Biochemist: A lysine on one of the target's loops sits among residues from both chains of our starting antibody Fv. The target is a PepSY domain-containing protein from Gammaproteobacteria, possibly just one domain of it.

The target sequence is: MVNKSILLSFLIFTGSFLWAAENKAACENISKAQAVSIAQSAIKGKALSASRSKRGDTVVYRVKVLLENGRVRTILVDGCKGQVIKVD

The starting Fv is: VH: EVQLQQSGPELVKPGASVKISCKASGYPFTFNTANWVKQSHGKSLEWIGDISSFTGYTSYNQKFKARATLTVDKSSSTAYMELRSLTSEDSAVYYCVKAIFLKDSFVQVYVWGTGTTVTVSS VL: DIVMTQSPASLAVSLGQRATISCRASKSLLEYDVNWLHWYQQKPGQPPKLLIYLVSNRFSGVPVRFSGSGSGTDFTLNIHPVEEEDVATYYCQHTNYNRLTFGSGTKLEIK

Predicted complex (target, then binder):
């Protein structure tokens, strides 16, 4: 029973490598943190919130950013492509 | 000014493959999508597919899915399209089209590359 | 998929007159409170060049004689007054659902 954790960790590592190599064509939606980073690269400001909504089989992130002038803008980021769609 | 410089013209035989490059300059961008478009004899424009330079996620027009492969090299800001099993109907000009974000209007629009003429002849 | 229908296929207009080009989408192009419809000009041997983005906004360097209008499924490009240099093919294009779909094009000629 002592080495149970070691065996489990080894199997997880090997499985993860094979999975990563085989799934590039499928949409693996970006993380909320990645969406925030992308939004801040488009418009300078402090992230206030990020939420996700459905877009067919994918998601769109809505990231609220506080600008230096005190305005809040919402940046829409495509969850599959990691691309800014627009700023509301 | 953003420029999308494509590789030069290709003359190939039926059944061969071609790999076209599209290098962006004047615009250091890592979060955009490269699209590929076919234009036959200055007429219809057909979307082949796109690839995200950030995620590597690809989408294909079903017509091309079996024969086209889109890739990107982020370090060189270069997108690639490979088209396999060429026939005379693949003779066309192929364009790369990249999204850019207009900060003045807060929307994305598309900039077109210089085009690559592919001629398939026996 | 959204089908884009342009009319007319070709158009001959006298210098100084108005050219009107129509684009119709099989499904509304309104997404996120924006109509994702653009217009391009292409001259022989050149790539298409952006004229109008988001229905009515002229791209940088585009003369004021080019204007766009419409919403939902019906859109129009107007060129007035038509000049010699406007001889080209014009395409409408949408970007809804992460696809680039184009109209069939309208060839403008001088009468």
């Amino acid at each position: 029973m002592v080495n149970k954790s070691i065996l489990l960790s080894f199997l997880i590592f090997t499985g993860s490598f094979l999975w990563a190599a085989e799934n590039k064509a499928a949409c693996e939606n970006i993380s909320k943190a990645q969406a925030v980073s992308i939004a801040q690269s488009a418009i300078k400001g402090k992230a206030l919130s990020a939420s996700r909504s459905k877009r067919g089989d994918t998601v769109v992130y809505r990231v609220k950013v506080l600008l230096e002038n005190g305005r809040v803008r919402t940046i829409l980021v495509d969850g599959c492509k990691g691309q800014v769609i627009k700023v509301d | 000014e953003v420029q999308l410089q494509q590789s030069g013209p290709e003359l190939v035989k039926p059944g061969a493959s071609v790999k076209i490059s599209c290098k962006a300059s004047g615009y250091p961008f890592t979060f955009n999508t490269a699209n590929w478009v076919k234009q036959s004899h200055g007429k219809s424009l057909e979307w082949i597919g796109d690839i995200s330079s950030f995620t590597g996620y690809t989408s294909y027009n079903q017509k091309f899915k079996a024969r086209a492969t889109l890739t990107v090299d982020k370090s060189s800001s270069t997108a690639y399209m490979e088209l396999r099993s060429l026939t005379s109907e693949d003779s066309a000009v192929y364009y790369c089209v990249k999204a850019i974000f207009l900060k003045d209007s807060f929307v994305q629009v598309y900039v077109w590359g210089t085009g690559t003429t592919v001629t398939v002849s026996s | 998929d959204i089908v884009m229908t342009q009319s007319p296929a070709s158009l001959a207009v006298s210098l100084g007159q108005r050219a009107t080009i129509s684009c119709r989408a099989s499904k509304s192009l309104l997404e996120y409170d924006v109509n994702w419809l653009h217009w391009y000009q292409q001259k022989p041997g050149q790539p298409p060049k952006l004229l109008i983005y988001l229905v009515s906004n002229r791209f940088s360097g585009v003369p004021v004689r080019f204007s766009g209008s419409g919403s939902g499924t019906d859109f129009t490009l107007n060129i007035h007054p038509v000049e010699e240099e406007d001889v080209a093919t014009y395409y409408c294009q949408h970007t809804n659902y992460n696809r680039l779909t184009f109209g069939s094009g309208t060839k403008l000629e001088i009468k």

Structural biologist: Every structure and change in binding here comes from a computational prediction, with nothing measured. Numbering runs sequentially along each chain. Binder residues are marked heavy or light, and the rest are the target's.

That lysine is Lys81, which forms a salt bridge with heavy Asp50. Heavy CDR2 gathers around it, heavy CDR3 covers Val84 and Val87, and light CDR1 meets Arg55 and Ile85. This Fv is our template until a variant outranks it.

Biochemist: The first step changes heavy Phe54 to His and heavy Tyr57 to Phe. Does that hurt or help binding?

Structural biologist: It is predicted to hurt badly. In the template, heavy Phe54 rests against Ile30, Gln34 and Ile38, while heavy Tyr57 lies across Ala25, Ala26, Cys27, Cys80 and Lys81. The variant cannot be placed reliably, so its contacts are unknown. A polar histidine may suit those isoleucines poorly, but the edits are not separated.

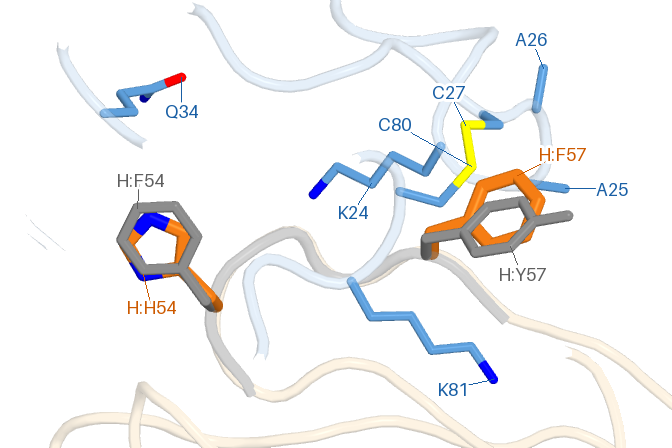
Heavy Phe54 to His and heavy Tyr57 to Phe are overlaid on the template's pose, with old side chains gray, new ones orange, and target residues including Cys27, Gln34 and Lys81 blue. These views use one predicted model apiece and draw its polar contacts as dashes; the discussion ignores those that don't recur across predictions.

Biochemist: Would light Tyr32 to Asn with light Val34 to Ile make a stronger or weaker candidate?

Structural biologist: Neither; it seems equivalent in the prediction, so the template stays. Light Tyr32 hydrogen-bonds to Arg55 and leans on Leu76 and Ile85, whereas asparagine only grazes Lys86 and Asp88. Light Ile34 gives up valine's contact with Lys86, and light Glu31 loses its salt bridge to Arg55. Heavy Thr33 gains packing on Lys81 and Gln83, but the contacts do not really explain the tie.

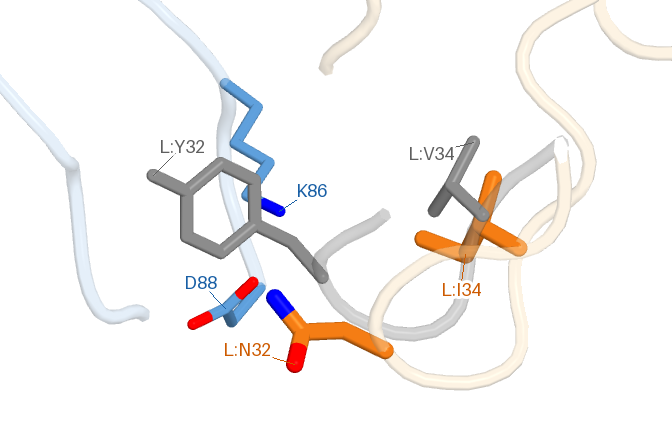
Light Tyr32 to Asn and light Val34 to Ile appear beside target Lys86 and Asp88, with the old binder superposed on the new pose.

Biochemist: How would you tag heavy Thr33 to Ile with light Tyr32 to Ala: better, worse or a tie?

Structural biologist: Worse, as modelled. Heavy Ile33 lies against Lys81 and Gln83 but lacks threonine's hydrogen bond to Gln83, and light Ala32 makes no lasting contact. The binder shifts, gaining hydrogen bonds from heavy Asn32 to Gly82 and Gln83 while losing the Arg55 salt bridge. Either edit could be responsible.

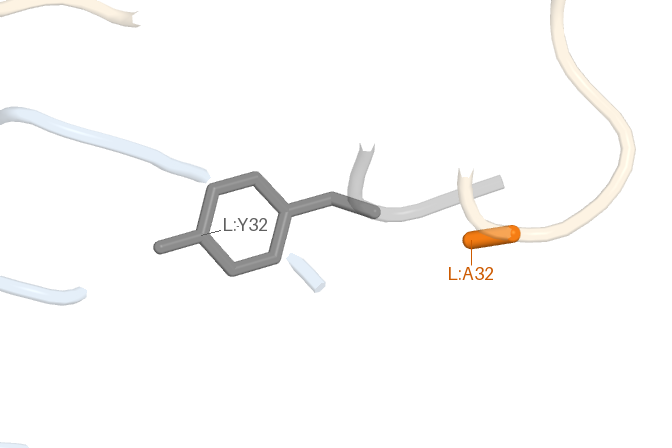
Light Tyr32 to Ala is shown with the old binder superposed on the new pose and no target residue near enough to draw.

Biochemist: Are heavy Ser52 to Val, heavy Phe106 to Leu and light Tyr97 to Leu expected to increase affinity?

Structural biologist: No; a large decrease is expected, and no dependable pose emerges. In the template, heavy Ser52 hydrogen-bonds to the Lys81 backbone, heavy Phe106 covers Ile43, Arg73 and Val87, and light Tyr97 just brushes Arg55. Valine removes a hydroxyl and adds branching beside Lys81, which is one plausible cause.

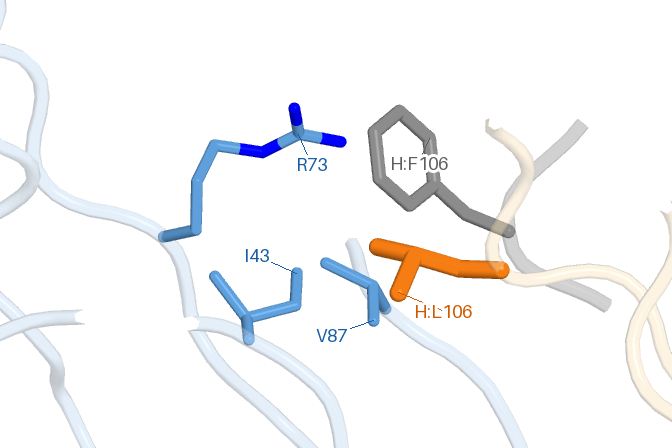
Heavy Phe106 to Leu is overlaid on the template's pose near target Ile43, Arg73 and Val87.

Biochemist: Tell me whether heavy Asn32 to Asp with light Tyr32 to Asp hurts or helps.

Structural biologist: It hurts greatly in the prediction, leaving the binder's placement uncertain. Heavy Asn32 hardly reaches Gln83, but light Tyr32 lies on Leu76 and Ile85. Burying a carboxylate against those hydrophobic residues could be costly even with Arg55 nearby, though the other new charge may also matter.

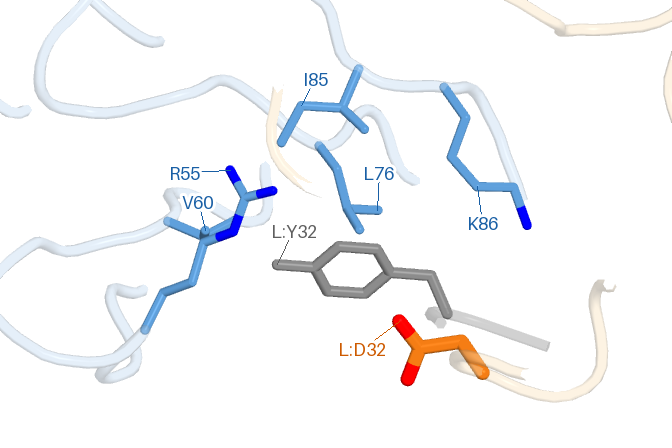
Light Tyr32 to Asp is overlaid on the template's pose among target Arg55, Val60, Leu76, Ile85 and Lys86.

Biochemist: Take heavy Phe31 to Pro, heavy Asn32 to Leu and heavy Asp50 to Asn. Stronger or weaker?

Structural biologist: Much weaker, the prediction suggests, with no trustworthy pose. Proline removes the ring that meets Ile38 and Ser41 and constrains the backbone. Neutral heavy Asn50 cannot keep the salt bridge to Lys81, and heavy Leu32 replaces a polar group near Gln83. Any of these could contribute.

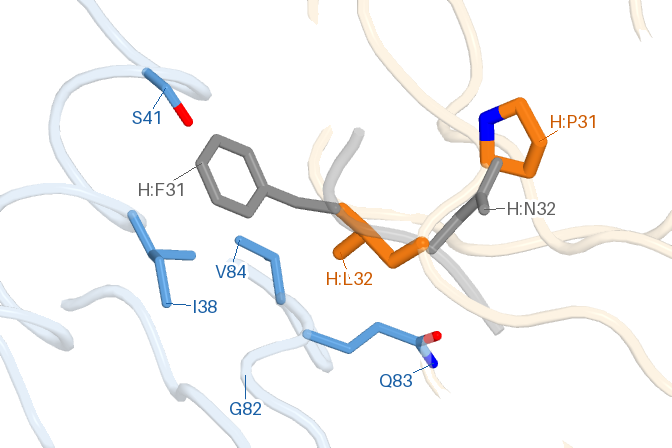
Heavy Phe31 to Pro and heavy Asn32 to Leu are overlaid on the template's pose near target Ile38, Ser41 and Gln83.

Biochemist: Better, worse or a tie for heavy Phe31 to Tyr with light Glu31 to Asp?

Structural biologist: Far better, as computed, and both edits enter the template. Heavy Tyr31 still meets Ile38 and Ser41, and the shorter light Asp31 still pairs with Arg55. Elsewhere, heavy Ile51 and heavy Thr58 reach Asn23, and heavy Gly56 gains a backbone hydrogen bond with Lys24. Light Trp36 leaves Ile85, and light Asn98 loses its bond to Asp78. The added heavy CDR2 contacts may account for the gain, but neither edit can be credited alone.

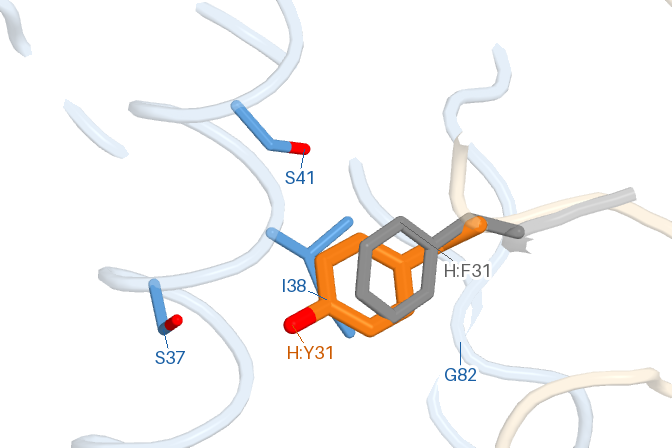
Heavy Phe31 to Tyr is shown with target Ser37, Ile38, Ser41 and Gly82.

Biochemist: Should we expect higher affinity from heavy Tyr57 to Leu, heavy Ala99 to Leu and light Tyr32 to Phe?

Structural biologist: No; a decrease is expected. Heavy Leu57 touches Asn29 in place of tyrosine's broad footprint around Cys27 and Cys80. Heavy Leu99 settles against Gln83, while light Phe32 loses the hydrogen bond to Arg55 and reaches Val60. The pose moves, and heavy CDR2 loses hydrogen bonds to Cys80 and Lys24, which may outweigh the new packing.

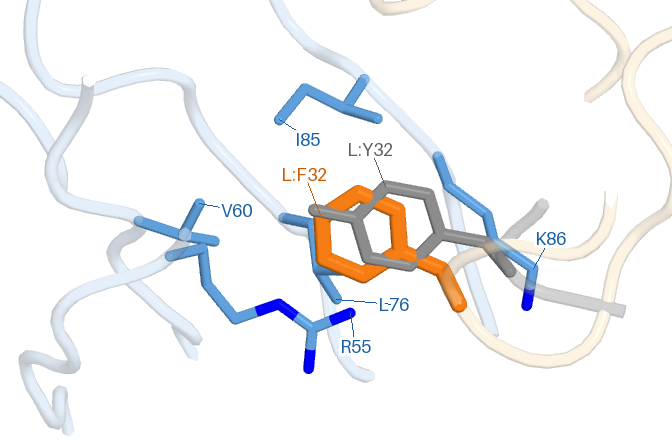
Light Tyr32 to Phe is shown among target Arg55, Val60, Leu76, Ile85 and Lys86.

Biochemist: Does it hurt or help to combine heavy Phe106 to Gly, light Tyr32 to Phe and light Tyr97 to Leu?

Structural biologist: It helps, by the prediction, and this becomes the template. Heavy Gly106 gives up the ring's packing but forms a backbone-to-backbone hydrogen bond with Val87. Light Phe32 nestles against Arg55, Val60, Leu76 and Ile85, a largely hydrophobic surface that should suit it. Light Leu97 keeps a backbone bond to Lys81 and contact with Ile85, though it loses the bond to the Ile85 backbone. Light Trp36 also returns to Ile85. Both light edits occur in earlier losing variants, so their company seems to matter.

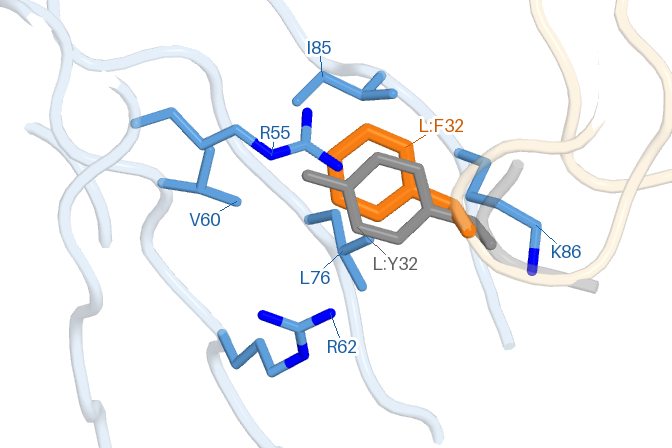
Light Tyr32 to Phe is shown with target Arg55, Val60, Arg62, Leu76 and Ile85.

Biochemist: Would heavy Ser52 to Glu with heavy Phe54 to Trp be a stronger or weaker candidate?

Structural biologist: Far weaker, it seems, as the prediction finds no convincing arrangement. The serine sits against the Lys81 backbone and the phenylalanine against Ile30, Gln34 and Ile38. Both replacements are larger, so crowding is possible, and glutamate cannot donate serine's hydrogen bond.

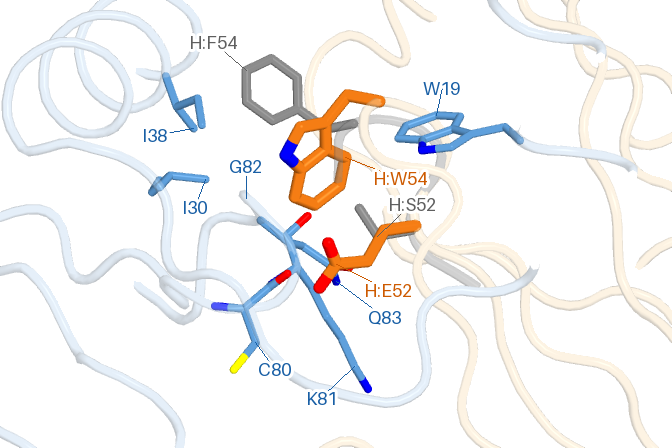
Heavy Ser52 to Glu and heavy Phe54 to Trp are overlaid on the template's pose near target Ile30, Ile38 and Lys81.

Biochemist: Which tag fits heavy Phe101 to Leu, light Trp36 to Asn and light Leu97 to Phe: better, worse or tie?

Structural biologist: Worse, in the model. Heavy Leu101 keeps Val84 and Val87 but no longer reaches Ala42 and Ile43. Light Asn36 loses tryptophan's hold on Ile85 and Lys86, while light Phe97 makes the same contacts as leucine. Reduced hydrophobic coverage is the likely cost.

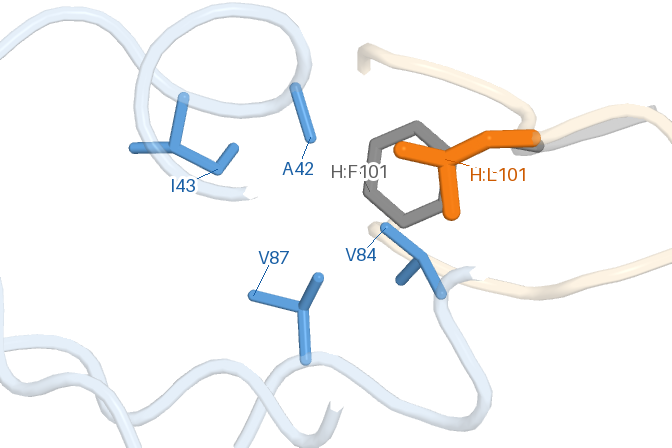
Heavy Phe101 to Leu is shown with target Ala42, Ile43, Val84 and Val87.

Biochemist: Is affinity expected to rise with heavy Phe29 to Leu, heavy Phe54 to Ile and heavy Phe101 to Thr?

Structural biologist: No; it is expected to fall. Heavy Leu29 loses the ring's contacts with Ser41 and Ala42. Heavy Ile54 only skims Ile30, Gln34 and Ile38, and heavy Thr101 scarcely reaches Val84 and Val87. The smaller side chains appear too short, and new hydrogen bonds elsewhere to Lys81 and Gln83 do not seem to compensate.

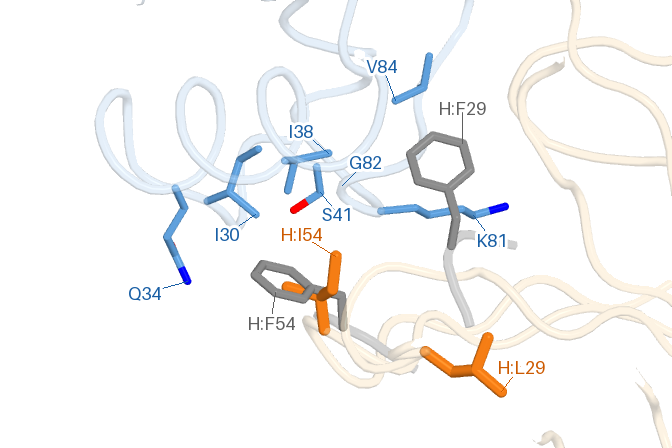
Heavy Phe29 to Leu and heavy Phe54 to Ile are shown near target Ile30, Gln34, Ile38 and Ser41.

Biochemist: Do heavy Ser53 to Ala and light Val34 to Pro hurt or help?

Structural biologist: They are predicted to hurt a great deal. The direct contacts do not explain it: heavy position 53 has no stable contact either way, and light Pro34 loses only a faint touch on Lys86. Elsewhere, heavy Thr55 lets go of Cys80 and Lys81, and heavy Gln108 loses packing on Val84, though other contacts form. Altered loop shape is a possible cause.

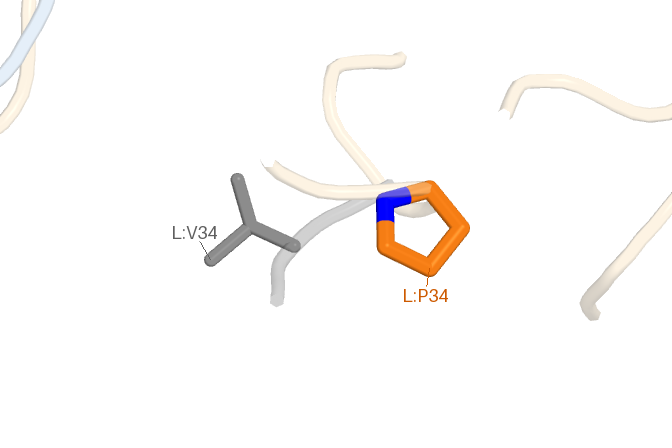
Light Val34 to Pro is shown with the old binder superposed on the new pose and no target residue within drawing range.

Biochemist: Stronger or weaker with heavy Phe54 to Tyr and heavy Tyr57 to Ser?

Structural biologist: Neither; predicted binding is about equal, and the template stays. Heavy Tyr54 preserves the packing on Ile30, Gln34 and Ile38. Heavy Ser57 keeps Lys81 but loses Ala26, Cys27 and Cys80, while heavy Ser59 gains a hydrogen bond to Lys81. The ring at heavy 57 thus looks dispensable in this setting.

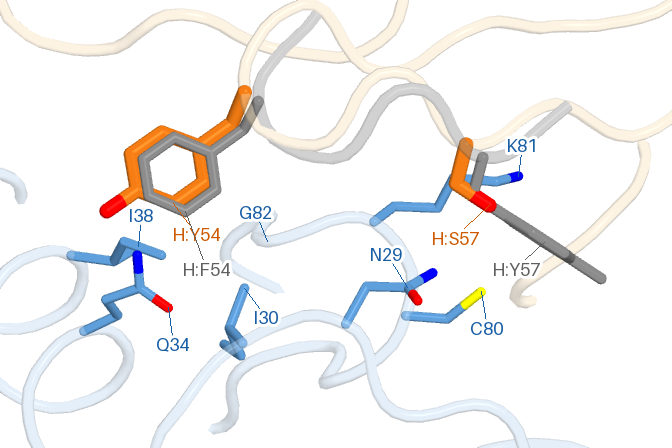
Heavy Phe54 to Tyr and heavy Tyr57 to Ser are shown with target Ile30, Gln34, Ile38, Cys80 and Lys81.

Biochemist: Tag heavy Phe29 to Leu, heavy Ser52 to Ala and light Phe32 to Gln as better, worse or a tie.

Structural biologist: Much worse, as computed, and without a reliable pose. The edits remove a ring from Ser41 and Ala42, a hydroxyl from the Lys81 backbone, and another ring from the patch around Leu76. Every replacement of heavy Ser52 accompanies an uncertain pose, which suggests its hydrogen bond matters, although it never changes alone.

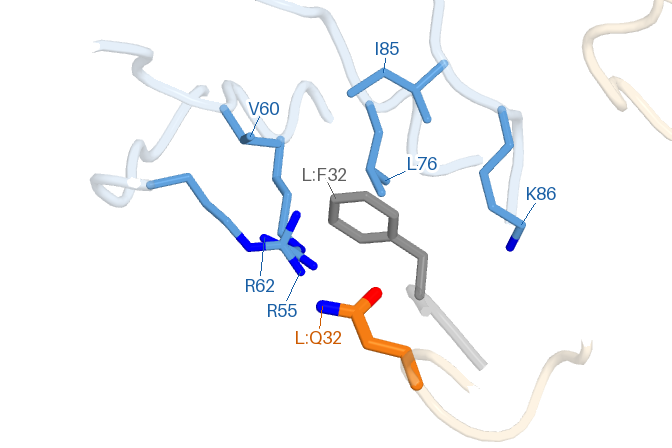
Light Phe32 to Gln is overlaid on the template's pose among target Arg55, Val60, Leu76 and Ile85.

Biochemist: Which design comes out best overall?

Structural biologist: The template from step nine, carrying heavy Phe31 to Tyr, heavy Phe106 to Gly, light Glu31 to Asp, light Tyr32 to Phe and light Tyr97 to Leu. It is predicted to be far better than the start, with moderate confidence in its interface.

Its sequence is: VH: EVQLQQSGPELVKPGASVKISCKASGYPFTYNTANWVKQSHGKSLEWIGDISSFTGYTSYNQKFKARATLTVDKSSSTAYMELRSLTSEDSAVYYCVKAIFLKDSGVQVYVWGTGTTVTVSS VL: DIVMTQSPASLAVSLGQRATISCRASKSLLDFDVNWLHWYQQKPGQPPKLLIYLVSNRFSGVPVRFSGSGSGTDFTLNIHPVEEEDVATYYCQHTNLNRLTFGSGTKLEIK

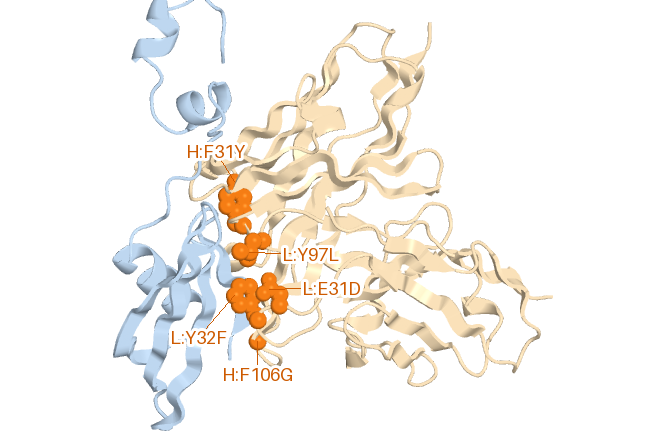
The whole final complex shows the target in pale blue and the binder in pale orange, with side chains that differ from the start as orange spheres.

Biochemist: So what does this target want from a binder?

Structural biologist: The predictions favor polar partners around Lys81, with an acid at heavy 50 and a small hydroxyl at heavy 52, and another acid at light 31 facing Arg55. They favor aromatic cover nearby: Phe or Tyr at heavy 54 against Ile30 and Ile38, heavy Phe29 on Ser41 and Ala42, heavy Phe101 over Ile43, Val84 and Val87, and light Trp36 on Ile85. Light Phe32 suits the Leu76 patch, though the tie with asparagine suggests a ring there is not essential. Heavy 106 can meet Val87 through backbone alone.

Because the edits come in groups, each preference is an inference. With that caution, the predictions argue against replacing heavy Ser52, shrinking the rings at heavy 29, 54 and 101 or light 36, placing an acid at light 32, and putting proline at heavy 31 or light 34.